The target was the FAD assembly factor SdhE from Pseudomonas.

Target sequence: MVEDVELNRLYWHSRRGMLELDVLLVPFVREVYPHLNDVDRDLYRRLLTCEDQDMFGWFMQRAESEDAELQRMVRMILDRVQPK

Starting minibinder sequence: SEKRRRLKLFIMYHLMQIFAAAADGDEEDAERLLREFMEEVDELGLSEEEKEMFMEILGEALERLYRRYKKRLPGARELAEIIRERLYYVLFNQ

Predicted complex (target, then binder):
């Protein structure tokens, strides 16, 4: 019940209204986030506080975050774009 | 359907990179990204049924990317057509 409310709130924060971010973030929050440990859950929530343009650059691999933990979360999300 | 879903994410991700580079006017990067996409698709070793599914998903994804980029990229329709033609060639050796 409380977790469902928190996940619903997080889902709305994950839906940025930008195609390139929504394609990556929305499936991640639905399918992976519920199974993350507390450290990685907090890290994902920290990622969502970043600006859309910063995340866009990171996900498109045009730049890396200077925060090693944020970059780790970016790579975790991108691992899912593999077809196998 | 899980394979369809994973292919969709794979296709969408590559198309997003290609269209974004093209929209930024970085023609060399867009061409490199397209070649990388073509190489990765060739390496998948899709069955004949999967090739048909791939082209369906690609068509849907290209429409989404065209709509996303049509006002920002003057040649967005032509780019979508080029990508479709090249991926068809990769899968069917035209």
């Amino acid at each position: 019940m409380v977790e469902d409310v928190e996940l619903n709130r997080l889902y709305w924060h994950s839906r940025r209204g930008m195609l390139e971010l929504d394609v990556l973030l929305v499936p991640f929050v639905r399918e992976v986030y519920p199974h993350l440990n507390d450290v990685d859950r907090d890290l994902y929530r920290r990622l969502l506080t970043c600006e859309d343009q910063d995340m866009f650059g990171w996900f498109m691999q045009r730049a890396e975050s200077e925060d090693a933990e944020l970059q780790r979360m970016v790579r975790m999300i991108l691992d899912r774009v593999q077809p196998k | 359907s899980e394979k369809r879903r994973r292919l969709k994410l794979f296709i969408m991700y590559h198309l997003m990179q290609i269209f974004a580079a093209a929209a930024d006017g970085d023609e060399e990067d867009a061409e490199r990204l397209l070649r990388e996409f073509m190489e990765e698709v060739d390496e998948l070793g899709l069955s004949e049924e999967e090739k048909e599914m791939f082209m369906e998903i690609l068509g849907e994804a290209l429409e989404r990317l065209y709509r996303r980029y049509k006002k920002r990229l003057p040649g967005a329709r032509e780019l979508a057509e080029i990508i479709r033609e090249r991926l068809y060639y990769v899968l069917f050796n035209q």

Every structure and effect reported here rests on a computational prediction of the interface, not on measurement.

In round 1, which paired E43A with Y69K, predicted binding was essentially unaffected. On binder helix 3, K69 replaced the tyrosine's hydrogen bond to target E20 with a salt bridge, while neighbouring R68 lost its own bridge to that glutamate, so the changes may have offset each other. On helix 2, A43 gave up only a glancing contact with target K84. Binder R6 gained a hydrogen bond to the backbone of target Q82. The starting design remained the incumbent.

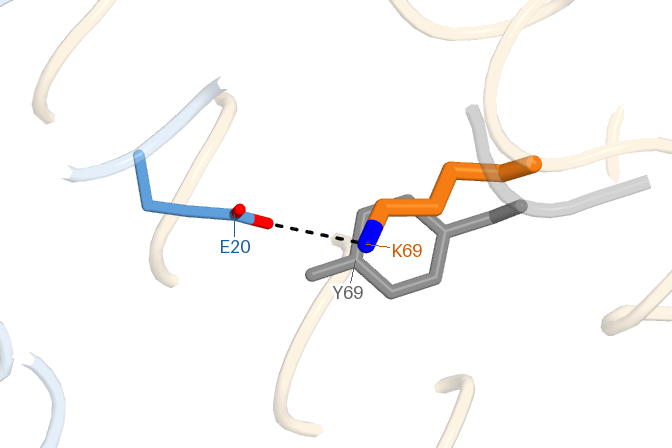
Y69K near target E20, with the old side chain gray, the new one orange and target residues blue, as in all close-ups. The close-ups each come from a single predicted structure, whose polar contacts are dashed; only those that persist from model to model count as bonds in the text.

Round 2 introduced Y13W and M16N on helix 1, and scoring suggested far poorer binding. Binder Y13 had rested against target L24, L78 and V81 and hydrogen-bonded to Q61 and the F59 backbone, while binder M16 had contacted target E20, V23 and M60. The variant could not be placed reliably. A bulkier ring or a short polar amide could each have disturbed this largely nonpolar surface, but their effects were not separated.

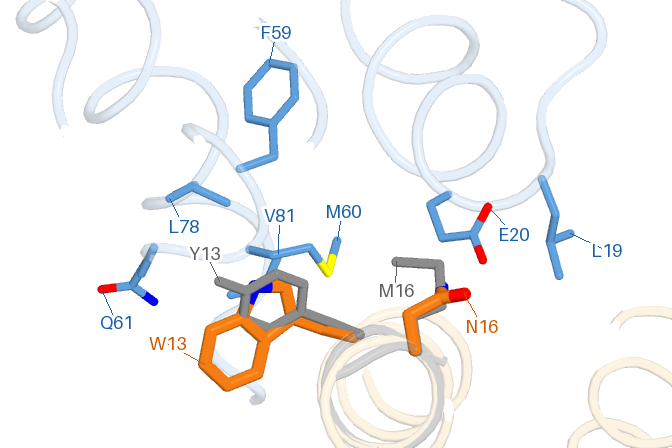
Y13W and M16N laid onto the earlier design's pose, with target L19, E20, F59, M60, Q61, L78 and V81.

In the Y13T variant of round 3, predicted recognition of the target was greatly improved. Threonine kept the contacts with target L24 and V81 but gave up L78 and both hydrogen bonds. Binder Q17, one helical turn away, took over the bond to the target F59 backbone and settled against M60 and Q61, while binder L65 lost contact with target L19. The smaller side chain plausibly made room for Q17 to engage. Y13T was carried forward in the new incumbent.

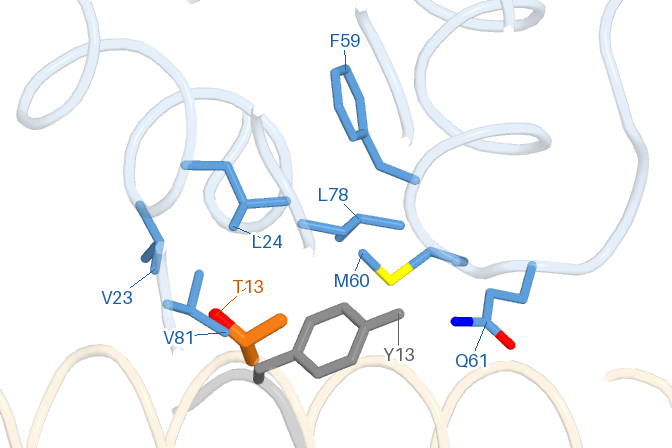
Y13T with target V23, L24, F59, M60, Q61, L78 and V81.

For R32A with R68D in round 4, the computed binding outlook was strongly negative. Binder R68 had lain against target L19 and E20 and formed a salt bridge with the latter, whereas R32 on helix 2 had only grazed target Q61. No dependable complex emerged. Placing an acid beside target E20 was the likelier cause, although R68D was not tested alone.

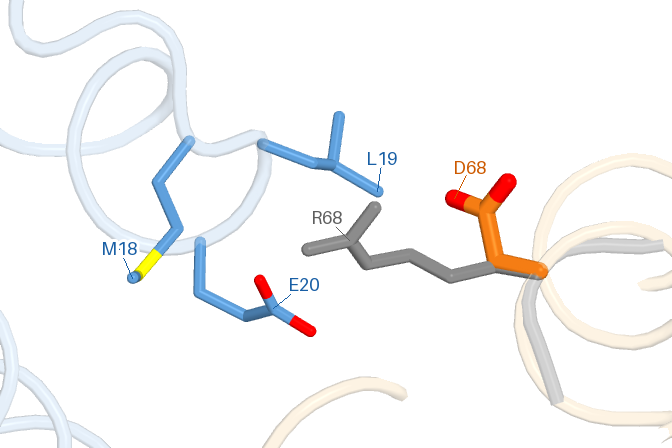
R68D superimposed on the earlier design's pose, with target M18, L19 and E20.

The round 5 variant, carrying A21M and E40R, was predicted to be a much weaker binder than the incumbent. A21 on helix 1 had been at the edge of contact with target R62, and E40 on helix 2 had hydrogen-bonded to target Q82. The variant's position on the target was uncertain, leaving added bulk at 21 and charge reversal at 40 as possible explanations.

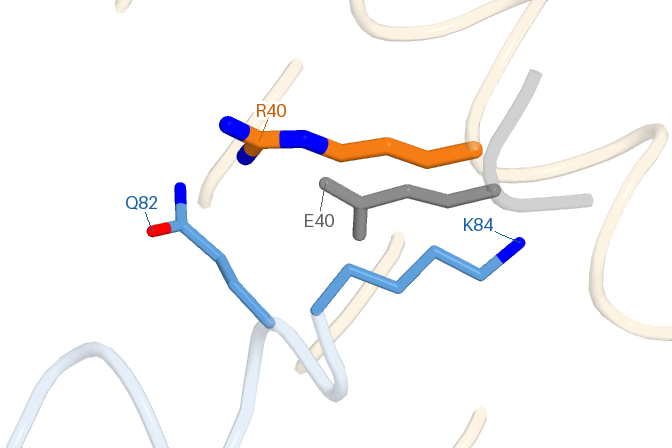
E40R with target Q82 and K84.

Round 6 tested H14Q, and modelled affinity declined sharply from that of the incumbent. H14 on helix 1 had made no persistent contact with the target, and the glutamine merely brushed target Q82. The contacts did not explain the loss.

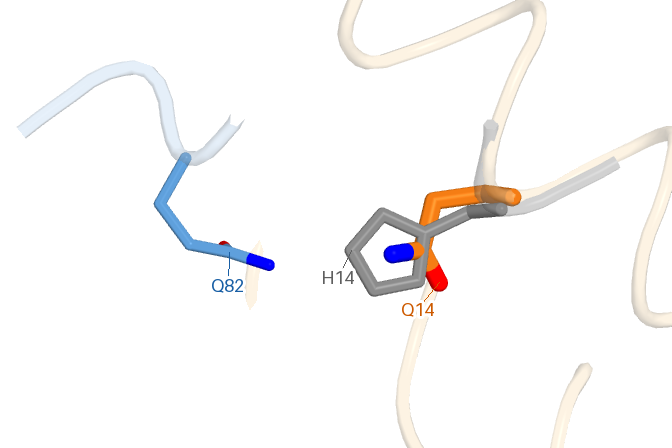
H14Q with target Q82.

With A20L and R68D in round 7, predicted binding suffered severely. A20 on helix 1 had sat against target M60, where a leucine may have been too large, and the aspartate again removed the binder's positive charge next to target E20. The prediction gave no trustworthy binding mode. Because R68D had already appeared in a much poorer variant, the result said little about leucine itself.

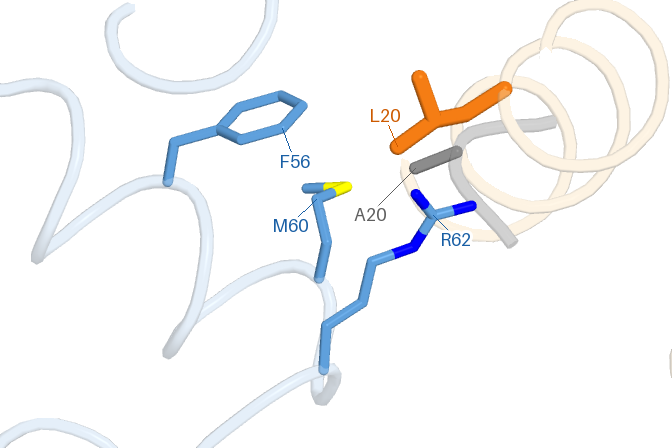
A20L with target F56, M60 and R62.

Scoring Y69D in round 8 suggested poorer binding. The tyrosine's hydrogen bond to target E20 disappeared, and the aspartate found no lasting partner. Binder L9, L44 and R68 lost packing against target V23, P83 and E20, respectively, although binder T13 and H14 gained contacts with target Q82. Since lysine had been tolerated here in round 1, the position appeared to favor a long hydrogen-bond donor over a short acid facing the target's glutamate.

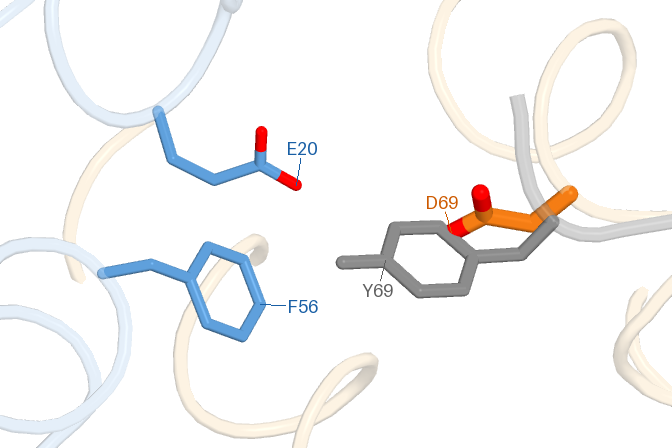
Y69D with target E20 and F56.

In the R6Q variant of round 9, modelled recognition of the target was about equal to that of the incumbent. R6, near the start of helix 1, had leaned on target P83, whereas glutamine only skimmed target V81 and P83. The arginine's charge and reach therefore seemed to contribute little in this background. The mutation was not retained.

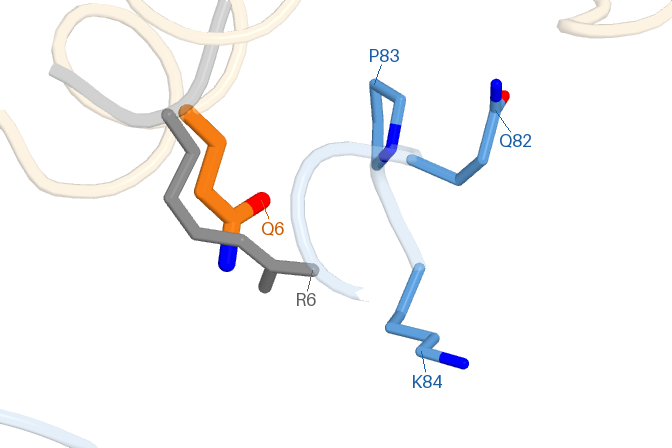
R6Q with target Q82, P83 and K84.

The predicted binding outlook for F10L in round 10 was negative. The F10 ring on helix 1 had covered target Q82 and P83, in the loop at the target's C-terminus, but leucine made only marginal contact with V81 and P83. Binder L9 and L44 also disengaged from target V23 and P83, while binder T13 and H14 picked up target Q82. Hydrophobicity alone apparently could not replace a broad aromatic face, a common partner for proline.

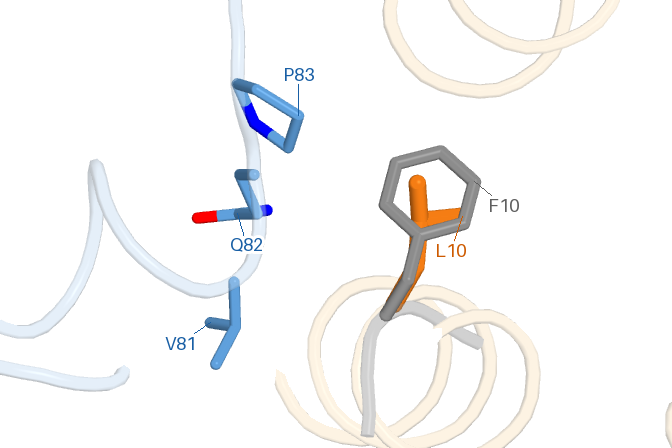
F10L with target V81, Q82 and P83.

The A20I and E40D variant of round 11 was expected to bind far more weakly than the incumbent, and its bound arrangement was unresolved. Isoleucine put a branched side chain where the binder's alanine had met target M60, and aspartate shortened the acid that had hydrogen-bonded to target Q82. Crowding at position 20 would also fit round 7, but neither round isolated it.

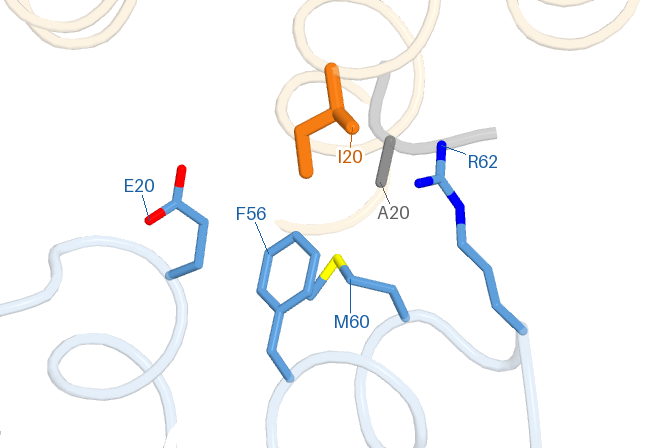
A20I with target E20, F56, M60 and R62.

For Q17T in round 12, computed affinity fell far below that of the incumbent. Binder Q17 had supplied the hydrogen bond to the target F59 backbone and the packing against M60 and Q61 that arose in round 3. With threonine, no reliable complex was obtained. Although also polar, it was probably too short to reach this target loop from helix 1.

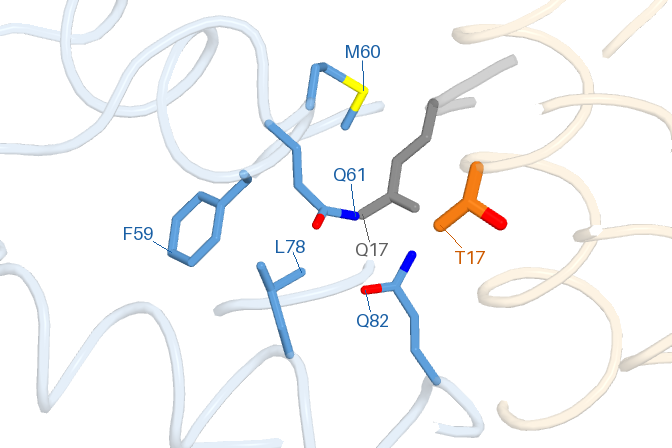
Q17T with target F59, M60, Q61, L78 and Q82.

When round 13 introduced F10P, predicted binding suffered. Proline lost the ring's contacts with target Q82 and P83 and scarcely reached V81. As with leucine, binder L44 came away from target P83, and binder T13 and H14 engaged target Q82. Proline can also distort a helix, but the similar result for F10L pointed to the missing ring as the shared cause.

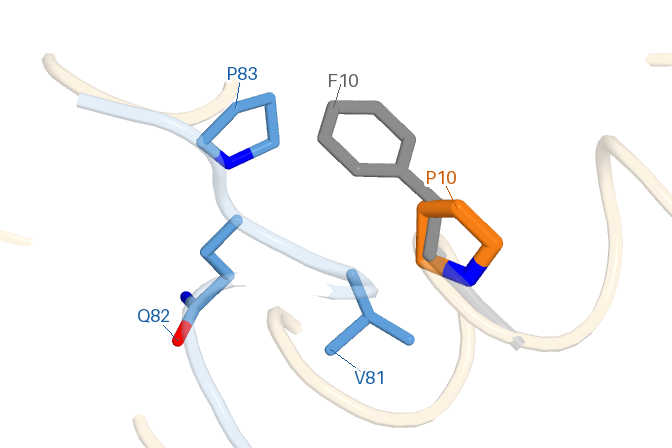
F10P with target V81, Q82 and P83.

Round 14 combined R5H with F10D, and scoring suggested weaker binding. On helix 1, the salt bridge from R5 to target E31 became a hydrogen bond from histidine. D10 made only faint contact with target V81 and Q82, and binder L9 lost its packing against target V23. The decline matched the other replacements of F10, although a contribution from R5H could not be excluded.

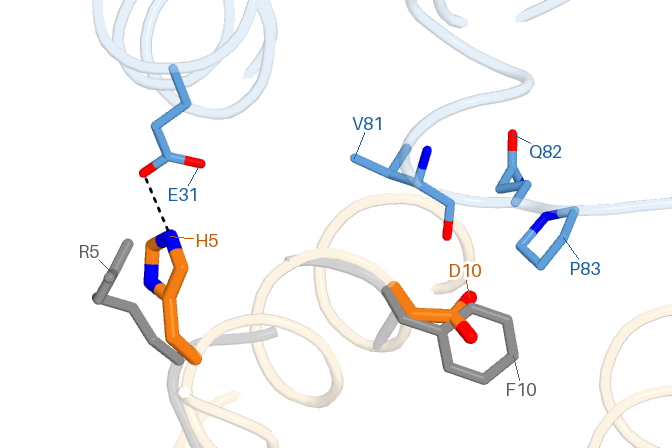
F10D and R5H with target E31, V81, Q82 and P83.

In the M16Q and R64K variant of round 15, predicted recognition was far poorer than in the incumbent. Binder M16 had nestled among target L19, E20, V23, L24 and M60, whereas R64 on helix 3 had hardly reached target L19. The variant had no well-defined placement. As in round 2, a polar amide in place of a well-packed methionine was a plausible cause, though again a second mutation was present.

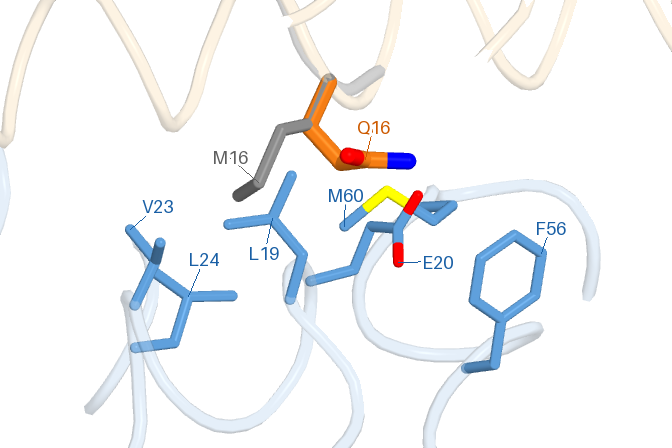
M16Q laid onto the earlier design's pose, with target L19, E20, V23, L24, F56 and M60.

For D29E in round 16, the modelled binding outlook was strongly negative. D29 on helix 2 had formed a salt bridge with target R62, and the variant could not be positioned with confidence. Glutamate kept the charge and added just one methylene group, which suggested a tight geometric requirement, but the contacts did not account for the size of the loss.

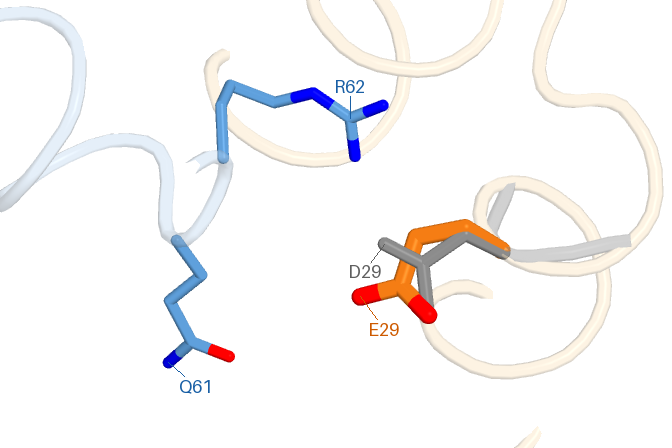
D29E superimposed on the earlier design's pose, with target Q61 and R62.

The round 17 variant, with T13V and Q17W, was predicted to be a much weaker binder than the incumbent. Locally, little changed: V13 still met target L24 and V81, and W17 kept the hydrogen bond to the target F59 backbone and the contacts with M60 and Q61. Farther along the binder, however, A20 left target M60, and D24 and D26 lost their packing and salt bridge, respectively, with target R62. The large indole may have propped this end of the helix away from the target, although valine's share was unknown.

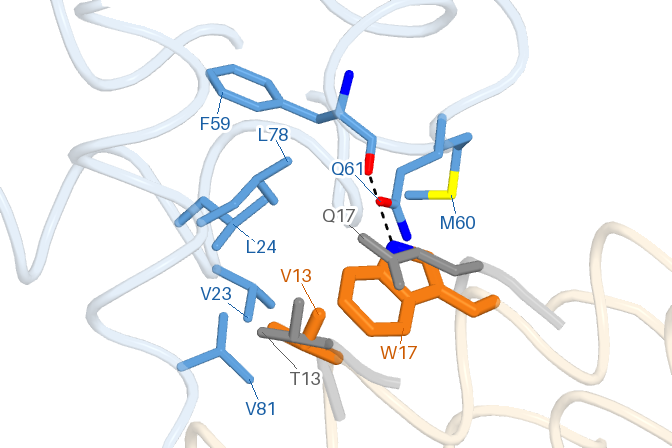
Q17W and T13V with target V23, L24, F59, M60, Q61, L78 and V81.

Round 18 tested D29L, and expected affinity declined from that of the incumbent. Leucine could not pair with target R62 and only brushed target Q61, and binder D26 lost its salt bridge to R62 as well. The penalty was smaller than for D29E, so charge alone did not describe this position. Aspartate seemed to offer a suitable combination of charge and length.

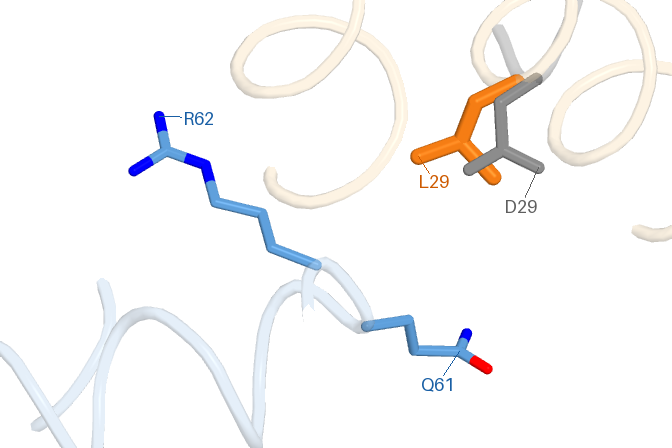
D29L with target Q61 and R62.

With E40Q and R72Q in round 19, predicted binding improved. On helix 2, Q40 kept only a light contact with target Q82 in place of the earlier hydrogen bond, and position 72 on helix 3 had no stable target contact before or after. Binder R64 gained packing against target L19, while binder R68 lost packing against target E20 but kept the salt bridge. These shifts did not clearly explain the gain, and neither mutation could be credited alone. Both were carried forward.

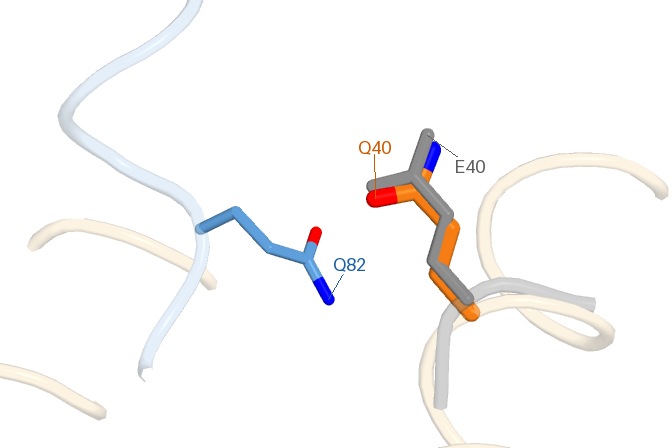
E40Q with target Q82.

The best design overall thus carried Y13T, E40Q and R72Q. It was predicted to bind far better than the starting design, and its interface was modelled with confidence.

Final sequence: SEKRRRLKLFIMTHLMQIFAAAADGDEEDAERLLREFMEQVDELGLSEEEKEMFMEILGEALERLYRRYKKQLPGARELAEIIRERLYYVLFNQ

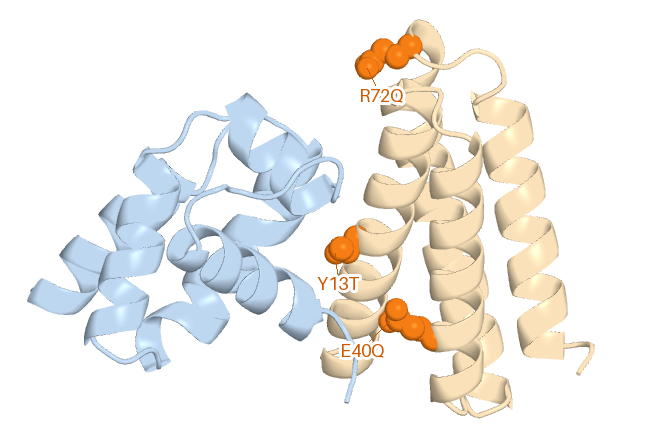
The whole final complex, with the target pale blue, the binder pale orange and the side chains changed by Y13T, E40Q and R72Q as orange spheres.

Taken together, the predictions favored a binder that laid nonpolar side chains of helix 1 (L9, M12, M16 and A20) across target L19, V23, L24, M60 and V81. They preferred an aromatic ring at binder position 10 against target Q82 and P83, a compact threonine over tyrosine at 13, and a glutamine at 17 long enough to reach the target F59 backbone. Complementary charges surrounded this core: binder D24, D26 and D29 met target R62, binder R5 met target E31, and binder R68 met target E20, supported by a hydrogen-bond donor at 69. Histidine at 14 and the glutamine pair at 40 and 72 were also favored, for reasons the contacts left open.

The predictions argued against removing the ring at binder position 10, shortening Q17, lengthening or neutralizing D29, and placing an acid at 69. With less certainty, because the mutations came in pairs, they also disfavored polar amides at 16, tryptophan at 13 or 17, larger side chains at 20 and an acid at 68.